The starting design is an antibody Fv that sits against helices and loops of a bacterial putative transcriptional regulator with C-terminal CBS domains.

Target sequence, possibly a single domain: MTNSTVQIVNQNIKNYRIANGLTQEKLADLCNISRDYISEIERGKKFPSLKRLFVIAEAMGIEAYKLLM

Starting design: VH: EVQLVESGGGLVQPGGSLRLSCAASGFTFKKYFMNWVRQAPGKGLEWVGEISPGPNTPTTHYAESVKGRFTISRDDSKNSLYLQMNSLKTEDTAVYYCARENGDSSEFSDEEEKKGPWGQGTTVTVSS VL: DIVMTQTPLSLSVTPGQPASISCKSSQSLLGLDGKNYLNWVLQKPGQSPQRLIYEASNRDSGVPDRFSGSGSGTDFTLKISRVEAEDVGVYYCMQNLLTTTFGQGTKLEIK

Folding the sequences together gives this model.
Amino acid sequence: MTNSTVQIVNQNIKNYRIANGLTQEKLADLCNISRDYISEIERGKKFPSLKRLFVIAEAMGIEAYKLLM
Amino acid sequence: EVQLVESGGGLVQPGGSLRLSCAASGFTFKKYFMNWVRQAPGKGLEWVGEISPGPNTPTTHYAESVKGRFTISRDDSKNSLYLQMNSLKTEDTAVYYCARENGDSSEFSDEEEKKGPWGQGTTVTVSS
Amino acid sequence: DIVMTQTPLSLSVTPGQPASISCKSSQSLLGLDGKNYLNWVLQKPGQSPQRLIYEASNRDSGVPDRFSGSGSGTDFTLKISRVEAEDVGVYYCMQNLLTTTFGQGTKLEIK
């Protein structure tokens, strides 16, 4: 997995979250994870598992593949 | 102490229905993917399905052998996992286990990651 | 579905000797996060399954360090440096990248 792939996914999570009008705290609640974890993902400090990525996408009402584009 | 306890097994005729429960304790149940796994007499382990943590409608996945007949659900307020089994067949005879999936290591402590609990199992017998 | 193939399916070992079990997956188990979604599970006679290894090489709490897991992608190995009587049972590899599938199991016996 390349750094560019990680950066794309993490930036897309942030962009789609903002587009859905969600705070980091609200997205974290919908995913049953900590707000700190969402923040660390968006800042590129952590990267979710494939299964966790699907949960995040579902919480935002999008198909998971869109987070990879 | 992390524990998973299955219940609800029994004898049922082909075509019947049965609902299994798995009571969880000692960990933050709502944050974990949960699995059902079964083992037919004298056979290996077979995954039945999983349920995600998540929003209003958790995502589920099923083995082809049970798809359309089995439904996994969870009640996070009761720390409970369920398996609804409909249209049961004799080949569904097995010990059914619930198992907690490991969490995302970035979200969970090393101590939680090093625990992979399985229940003791509950026996389902589908026979005429 | 990702097919998991274990070899050997049966293994008879003299106590104190090493044992090695191979597991091959039909698809890479390397996730986007750089982790291998491969686990080793032991079922001792008359007991529920217990996980030994997660993410290919991480030992669960309480698992002796004579157990080690290695491998990446599609090829994985569980090694027991010195087999003890309590190690008897059936060993399964298990992938959990997205869905879950088990290998056929490897029965370990003491000879």

All structures and binding changes here are computed, and none has been checked by measurement. Numbering is sequential along each chain. Binder residues are marked heavy or light, and all others belong to the target.

Heavy E50 and heavy E101 form salt bridges with the target's K51, while heavy F33 rests against K51 and V55. CDR-H3 reaches I33, S34, Y37 and K46, and CDR-L1 lies against F47. Each step is compared with the baseline, the best design so far.

## Step 1: Heavy 33

Is the heavy F33->L variant worse at binding than the baseline? Yes, it is predicted to be worse. In CDR-H1, phenylalanine lies against both K51 and V55, whereas leucine keeps only K51. The broad ring probably covers this helix surface better, and it stays.

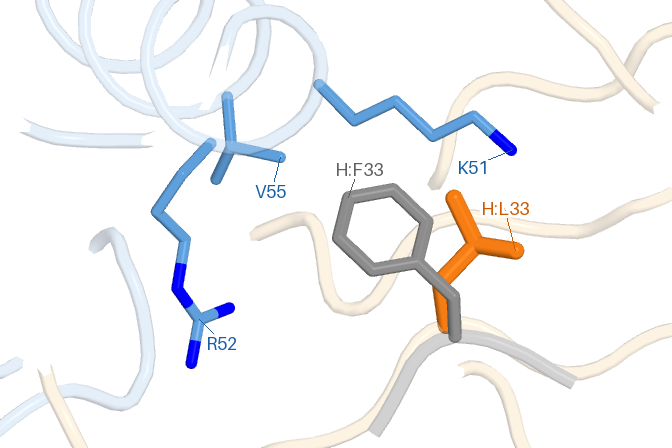
Heavy F33->L is shown near K51, R52 and V55, with the old side chain gray, the new one orange and target residues blue. Throughout, dashed lines are the polar contacts of just the one model drawn; the text counts only contacts that most of the models share.

## Step 2: Heavy 54, 106 and 108

With heavy G54->H, heavy S106->E and heavy F108->W, does the binder become less sticky? Yes, it is modelled as less sticky, and the set is dropped. In CDR-H2, histidine reaches A59 where glycine only grazed the target. In CDR-H3, glutamate gives up serine's packing against Y37 and gains a hydrogen bond to the F47 backbone, while tryptophan remains as peripheral as phenylalanine. These contacts do not explain the loss.

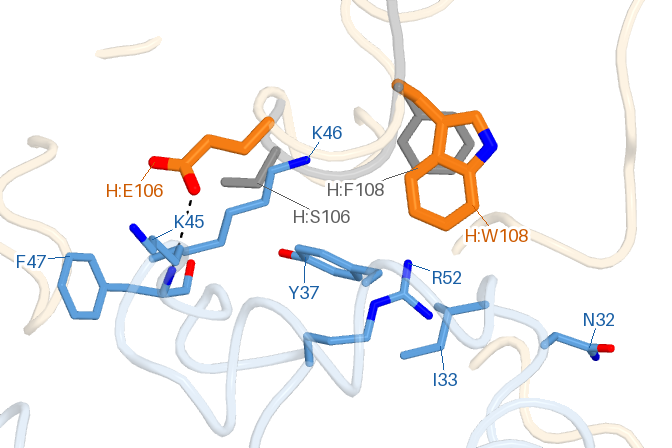
Heavy S106->E and heavy F108->W appear with N32, Y37, K46, F47 and R52.

## Step 3: Heavy 53

Would heavy P53->E make binding worse or better? Worse, by prediction, so proline stays. This CDR-H2 proline only brushes R52 and V55. Glutamate forms a salt bridge with R52 and meets N32, but heavy K30 loses its packing against N32. The new charge pair may not repay the loss of proline's hold on the loop shape.

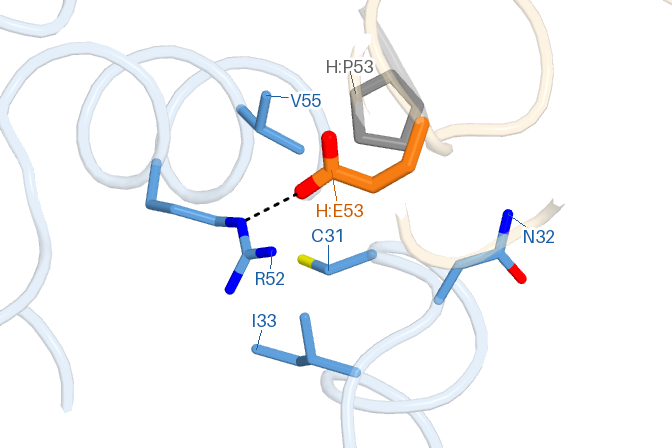
Heavy P53->E is drawn beside N32, R52 and V55.

## Step 4: Heavy 107

How does heavy E107->W affect recognition of the target? Predicted recognition looks essentially the same, and the baseline stands. The CDR-H3 glutamate lies against I33 and Y37 and hydrogen-bonds to S34. Tryptophan lies against Y37 and K46 without those bonds, and heavy S106 loses contacts too. Added aromatic surface may roughly offset the losses.

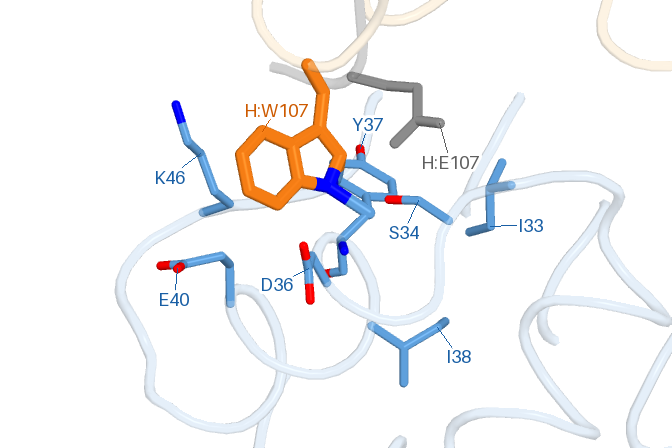
Heavy E107->W is shown with I33, S34, Y37 and K46.

## Step 5: Light 32

What is the binding verdict on light L32->W? Indifferent: no real change is predicted, and leucine stays. In CDR-L1, leucine touches M1 and F47. Tryptophan spreads over V6, V9, F47, P48 and L50 and hydrogen-bonds to the P48 backbone. Contacts lost elsewhere, with Y37 and K51, may cancel the gain.

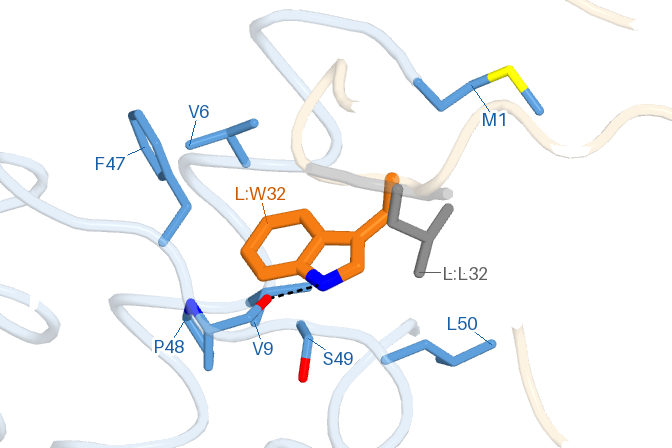
Light L32->W appears among M1, V6, V9, F47, P48 and L50.

## Step 6: Heavy 104 and 107, light 98

Do heavy D104->F, heavy E107->S and light L98->D improve complementarity? No, predicted binding worsens greatly, and none is kept. The original residues hydrogen-bond to Y37, S34 and K51, respectively. The variant cannot be placed reliably on the target, so its contacts are unknown and no single mutation can be blamed.

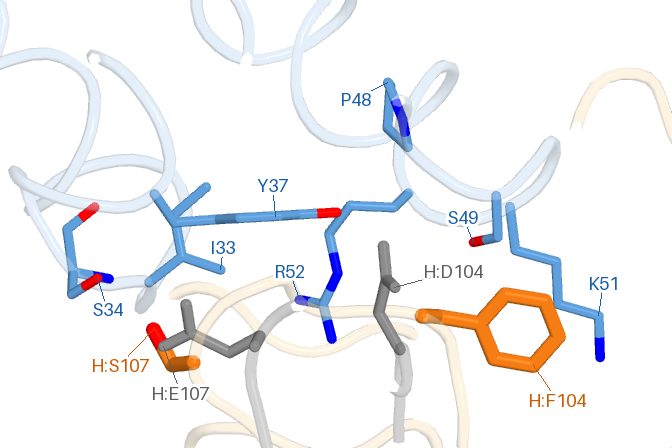
Heavy D104->F and heavy E107->S are shown near S34, Y37 and R52, with the variant laid onto the earlier design's pose.

## Step 7: Heavy 55 and 107

Is the variant with heavy P55->T and heavy E107->Y worse at binding than the baseline? No, it is predicted to be better, and both mutations carry forward. In CDR-H2, threonine trades proline's packing against L30 and A59 for a backbone hydrogen bond with L30. Unlike proline, it has an amide hydrogen to donate.

Tyrosine keeps glutamate's contacts with I33, Y37 and the S34 backbone, while heavy S106 now hydrogen-bonds to Y37. Either mutation, or both, could supply the gain.

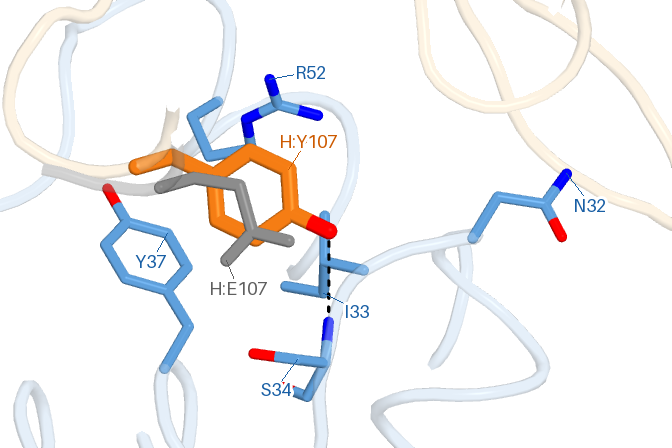
Heavy E107->Y is drawn with I33, S34 and Y37.

## Step 8: Heavy 106

With heavy S106->E alone, does the binder become less sticky? No, it is predicted to become stickier, and this is the new baseline. Serine's hydrogen bond to Y37 gives way to one with the F47 backbone, and the backbone bond to K46 remains. Nearby, heavy N102 and heavy G103 gain backbone bonds to R52 and S49, suggesting that CDR-H3 seats better. In step 2, the accompanying mutations or the earlier baseline may have masked this benefit.

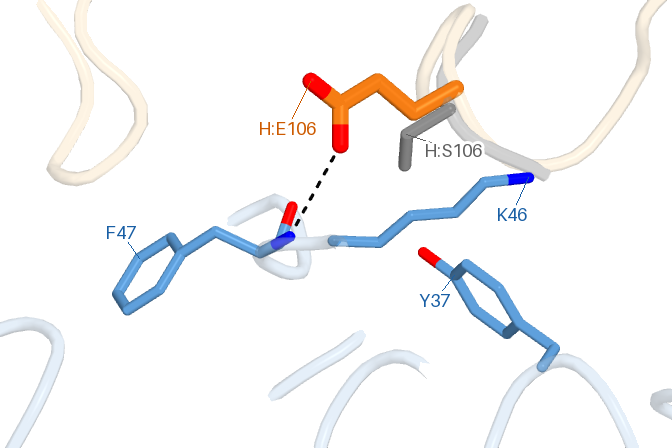
Heavy S106->E appears beside Y37, K46 and F47.

## Step 9: Heavy 103

Would heavy G103->P make binding worse or better? Neither, according to the prediction, so it is not adopted here. Glycine's backbone bond to S49 is replaced by proline packing against K51. Along CDR-H3, heavy D104 gains contacts with S49 and R52 while heavy N102 loses its bond to R52, apparently an even trade.

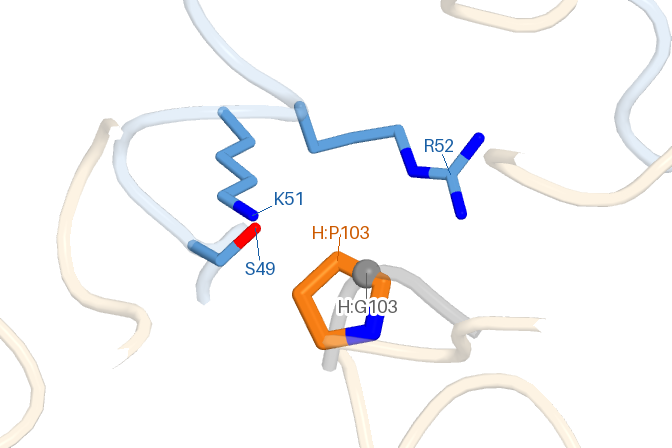
Heavy G103->P is shown with S49, K51 and R52.

## Step 10: Heavy 55 and 106

What do heavy T55->A and heavy E106->D do to recognition? Modelled recognition is about the same, and the baseline holds. Alanine keeps the backbone bond with L30 and adds packing there, so that bond does not need threonine's side chain. The shorter aspartate keeps the bond to K46 but loses the one to F47.

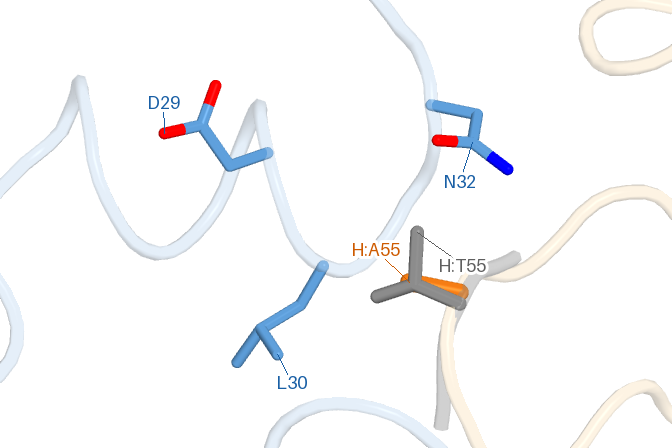
Heavy T55->A is drawn near D29, L30 and N32.

## Step 11: Heavy 103, light 32 and 96

What is the verdict on heavy G103->P, light L32->Y and light N96->D? Unfavorable: predicted binding is weaker, and the set is discarded. Where leucine meets F47 and L68, tyrosine covers a wider patch including V6, V9 and P48. Proline, however, finds no lasting contact, and heavy E101 switches its salt bridge from K51 to R52. The CDR-L3 aspartate, like asparagine, only skims K51, though its charge might disturb the pairing there.

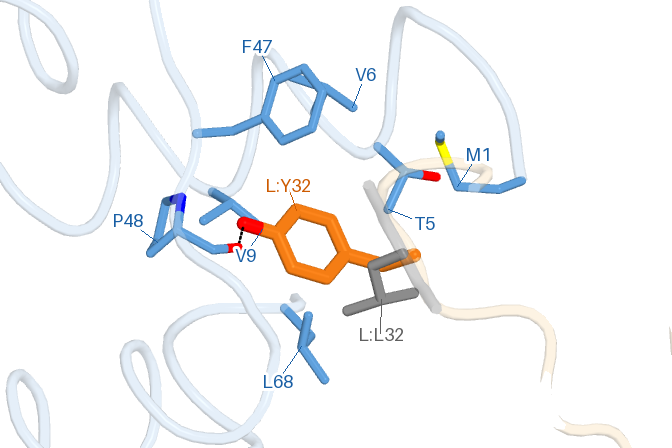
Light L32->Y appears among T5, V6, V9, F47, P48 and L68.

## Step 12: Heavy 52, 57 and 104

Do heavy S52->V, heavy T57->D and heavy D104->L improve the fit? No, computed binding is far worse, and all are dropped. Leucine still touches S49 but cannot make aspartate's hydrogen bonds to Y37 and S49 or its salt bridge with R52. In CDR-H2, heavy D57 loses threonine's hydrogen bond to E58 and brings like charges near each other, while valine, like serine, hardly meets V55. Both polar losses are plausible causes.

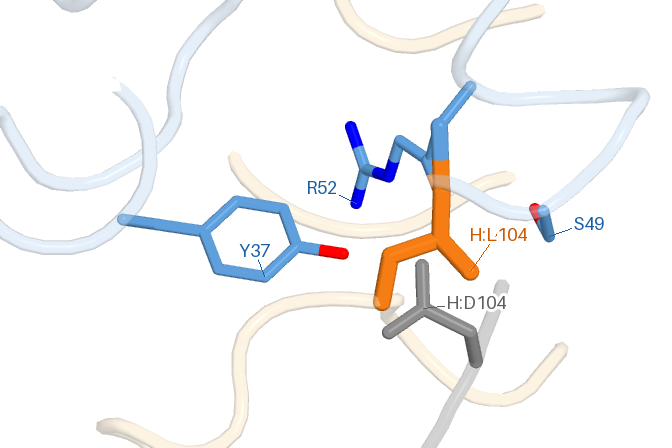
Heavy D104->L is shown with Y37, S49 and R52, with the old binder laid onto the new pose.

## Step 13: Heavy 30

Is the heavy K30->S variant a poorer binder than the baseline? Yes, it is predicted to be poorer, so lysine stays. In CDR-H1, packing against N32 becomes a backbone hydrogen bond to it, and CDR-H3 loses bonds to S49 and R52. The long side chain may help steady the heavy chain on the target.

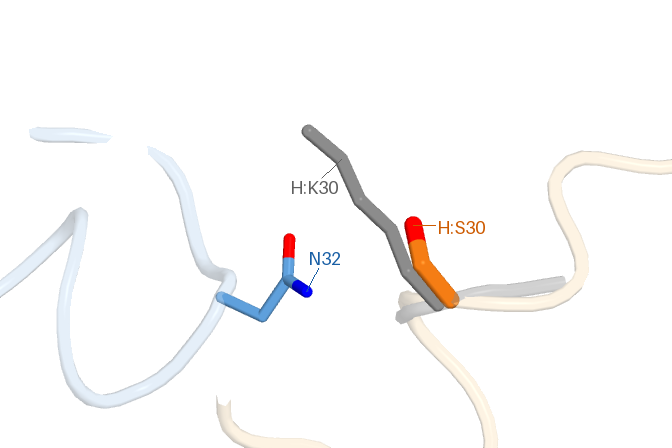
Heavy K30->S is drawn beside N32.

## Step 14: Heavy 103, light 32 and 33

With heavy G103->P, light L32->Y and light D33->N, does the binder lose stickiness? No, it is expected to be stickier, and all three join the baseline. Proline trades glycine's bond to S49 for packing against K51. Tyrosine extends beyond leucine's reach to cover T5, V6, V9, P48, L53 and L68, and hydrogen-bonds to the P48 backbone.

Asparagine keeps aspartate's contact with F47 and adds bonds to the F47 and P48 backbone, plausibly because its amide can donate to carbonyls. Step 11 differs only at light 33 and light 96, so those positions appear to decide how this combination fares.

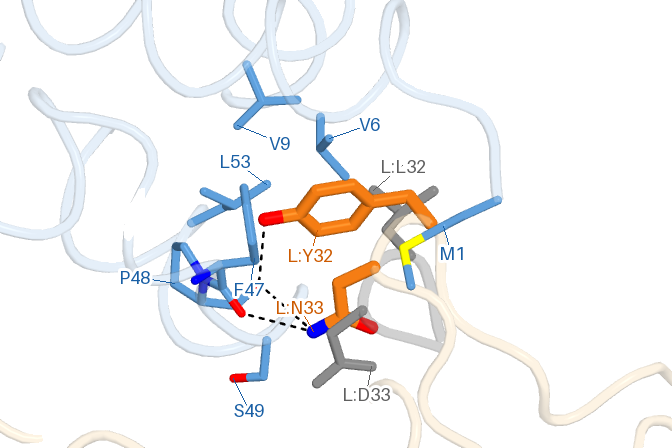
Light L32->Y and light D33->N appear with V6, V9, F47, P48 and L53.

## Step 15: Heavy 101

Would heavy E101->G weaken binding or strengthen it? Neither is predicted, and glutamate is retained. Glycine gives up both the packing and the salt bridge with K51. This CDR-H3 charge pair may be dispensable because heavy E50 also pairs with K51.

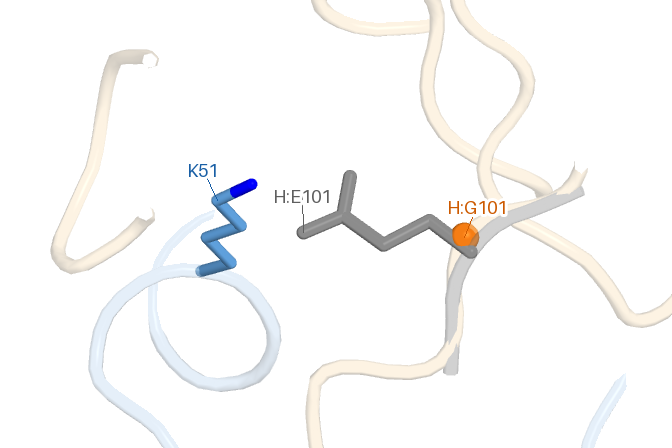
Heavy E101->G is shown next to K51.

## Step 16: Light 32 and 96

How do light Y32->L and light N96->S affect recognition? Predicted recognition suffers badly, and the baseline is unchanged. Leucine touches only M1, F47 and L68, losing most of tyrosine's patch and its bond to P48. Light N33 also loses its bonds to the target backbone. Serine, like asparagine, scarcely reaches K51, which makes the loss of tyrosine the likelier cause, though it is not isolated.

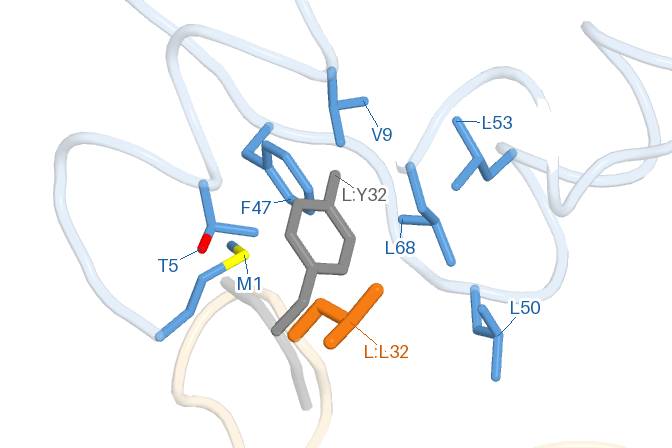
Light Y32->L is drawn among M1, T5, V9, F47, L53 and L68.

## The resulting design

The best design comes from step 14 and is predicted to bind far better than the start, with a confidently modelled interface. It carries heavy P55->T, heavy G103->P, heavy S106->E, heavy E107->Y, light L32->Y and light D33->N.

Final design: VH: EVQLVESGGGLVQPGGSLRLSCAASGFTFKKYFMNWVRQAPGKGLEWVGEISPGTNTPTTHYAESVKGRFTISRDDSKNSLYLQMNSLKTEDTAVYYCARENPDSEYFSDEEEKKGPWGQGTTVTVSS VL: DIVMTQTPLSLSVTPGQPASISCKSSQSLLGYNGKNYLNWVLQKPGQSPQRLIYEASNRDSGVPDRFSGSGSGTDFTLKISRVEAEDVGVYYCMQNLLTTTFGQGTKLEIK

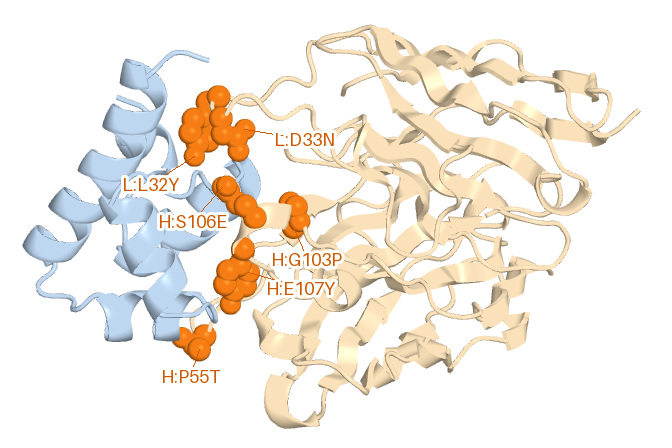
The whole final complex is shown with the target pale blue, the binder pale orange and side chains that differ from the start as orange spheres.

What does this target want from a binder? Around the helix bearing K51 and R52, the predictions favor an aromatic ring at heavy 33, and the best design pairs those charges with acids at heavy 50 and heavy 104. The acid at heavy 101 looks optional. Single mutations also support lysine at heavy 30, proline at heavy 53 and glutamate at heavy 106, beside K46 and F47.

In combination, the predictions favor tyrosine at light 32 on the largely hydrophobic patch around V6, V9 and P48, a neutral hydrogen-bond donor at light 33, and proline at heavy 103. They likewise favor a residue at heavy 55 whose backbone can bond with L30, together with tyrosine at heavy 107 against I33 and Y37.

They argue against leucine at heavy 33, serine at heavy 30 and glutamate at heavy 53. Hydrophobic residues at heavy 104, an acid at heavy 57 near E58 and changes to light N96 are also suspect, though each is seen only alongside other mutations. An extra salt bridge or a larger ring does not by itself ensure better predicted binding.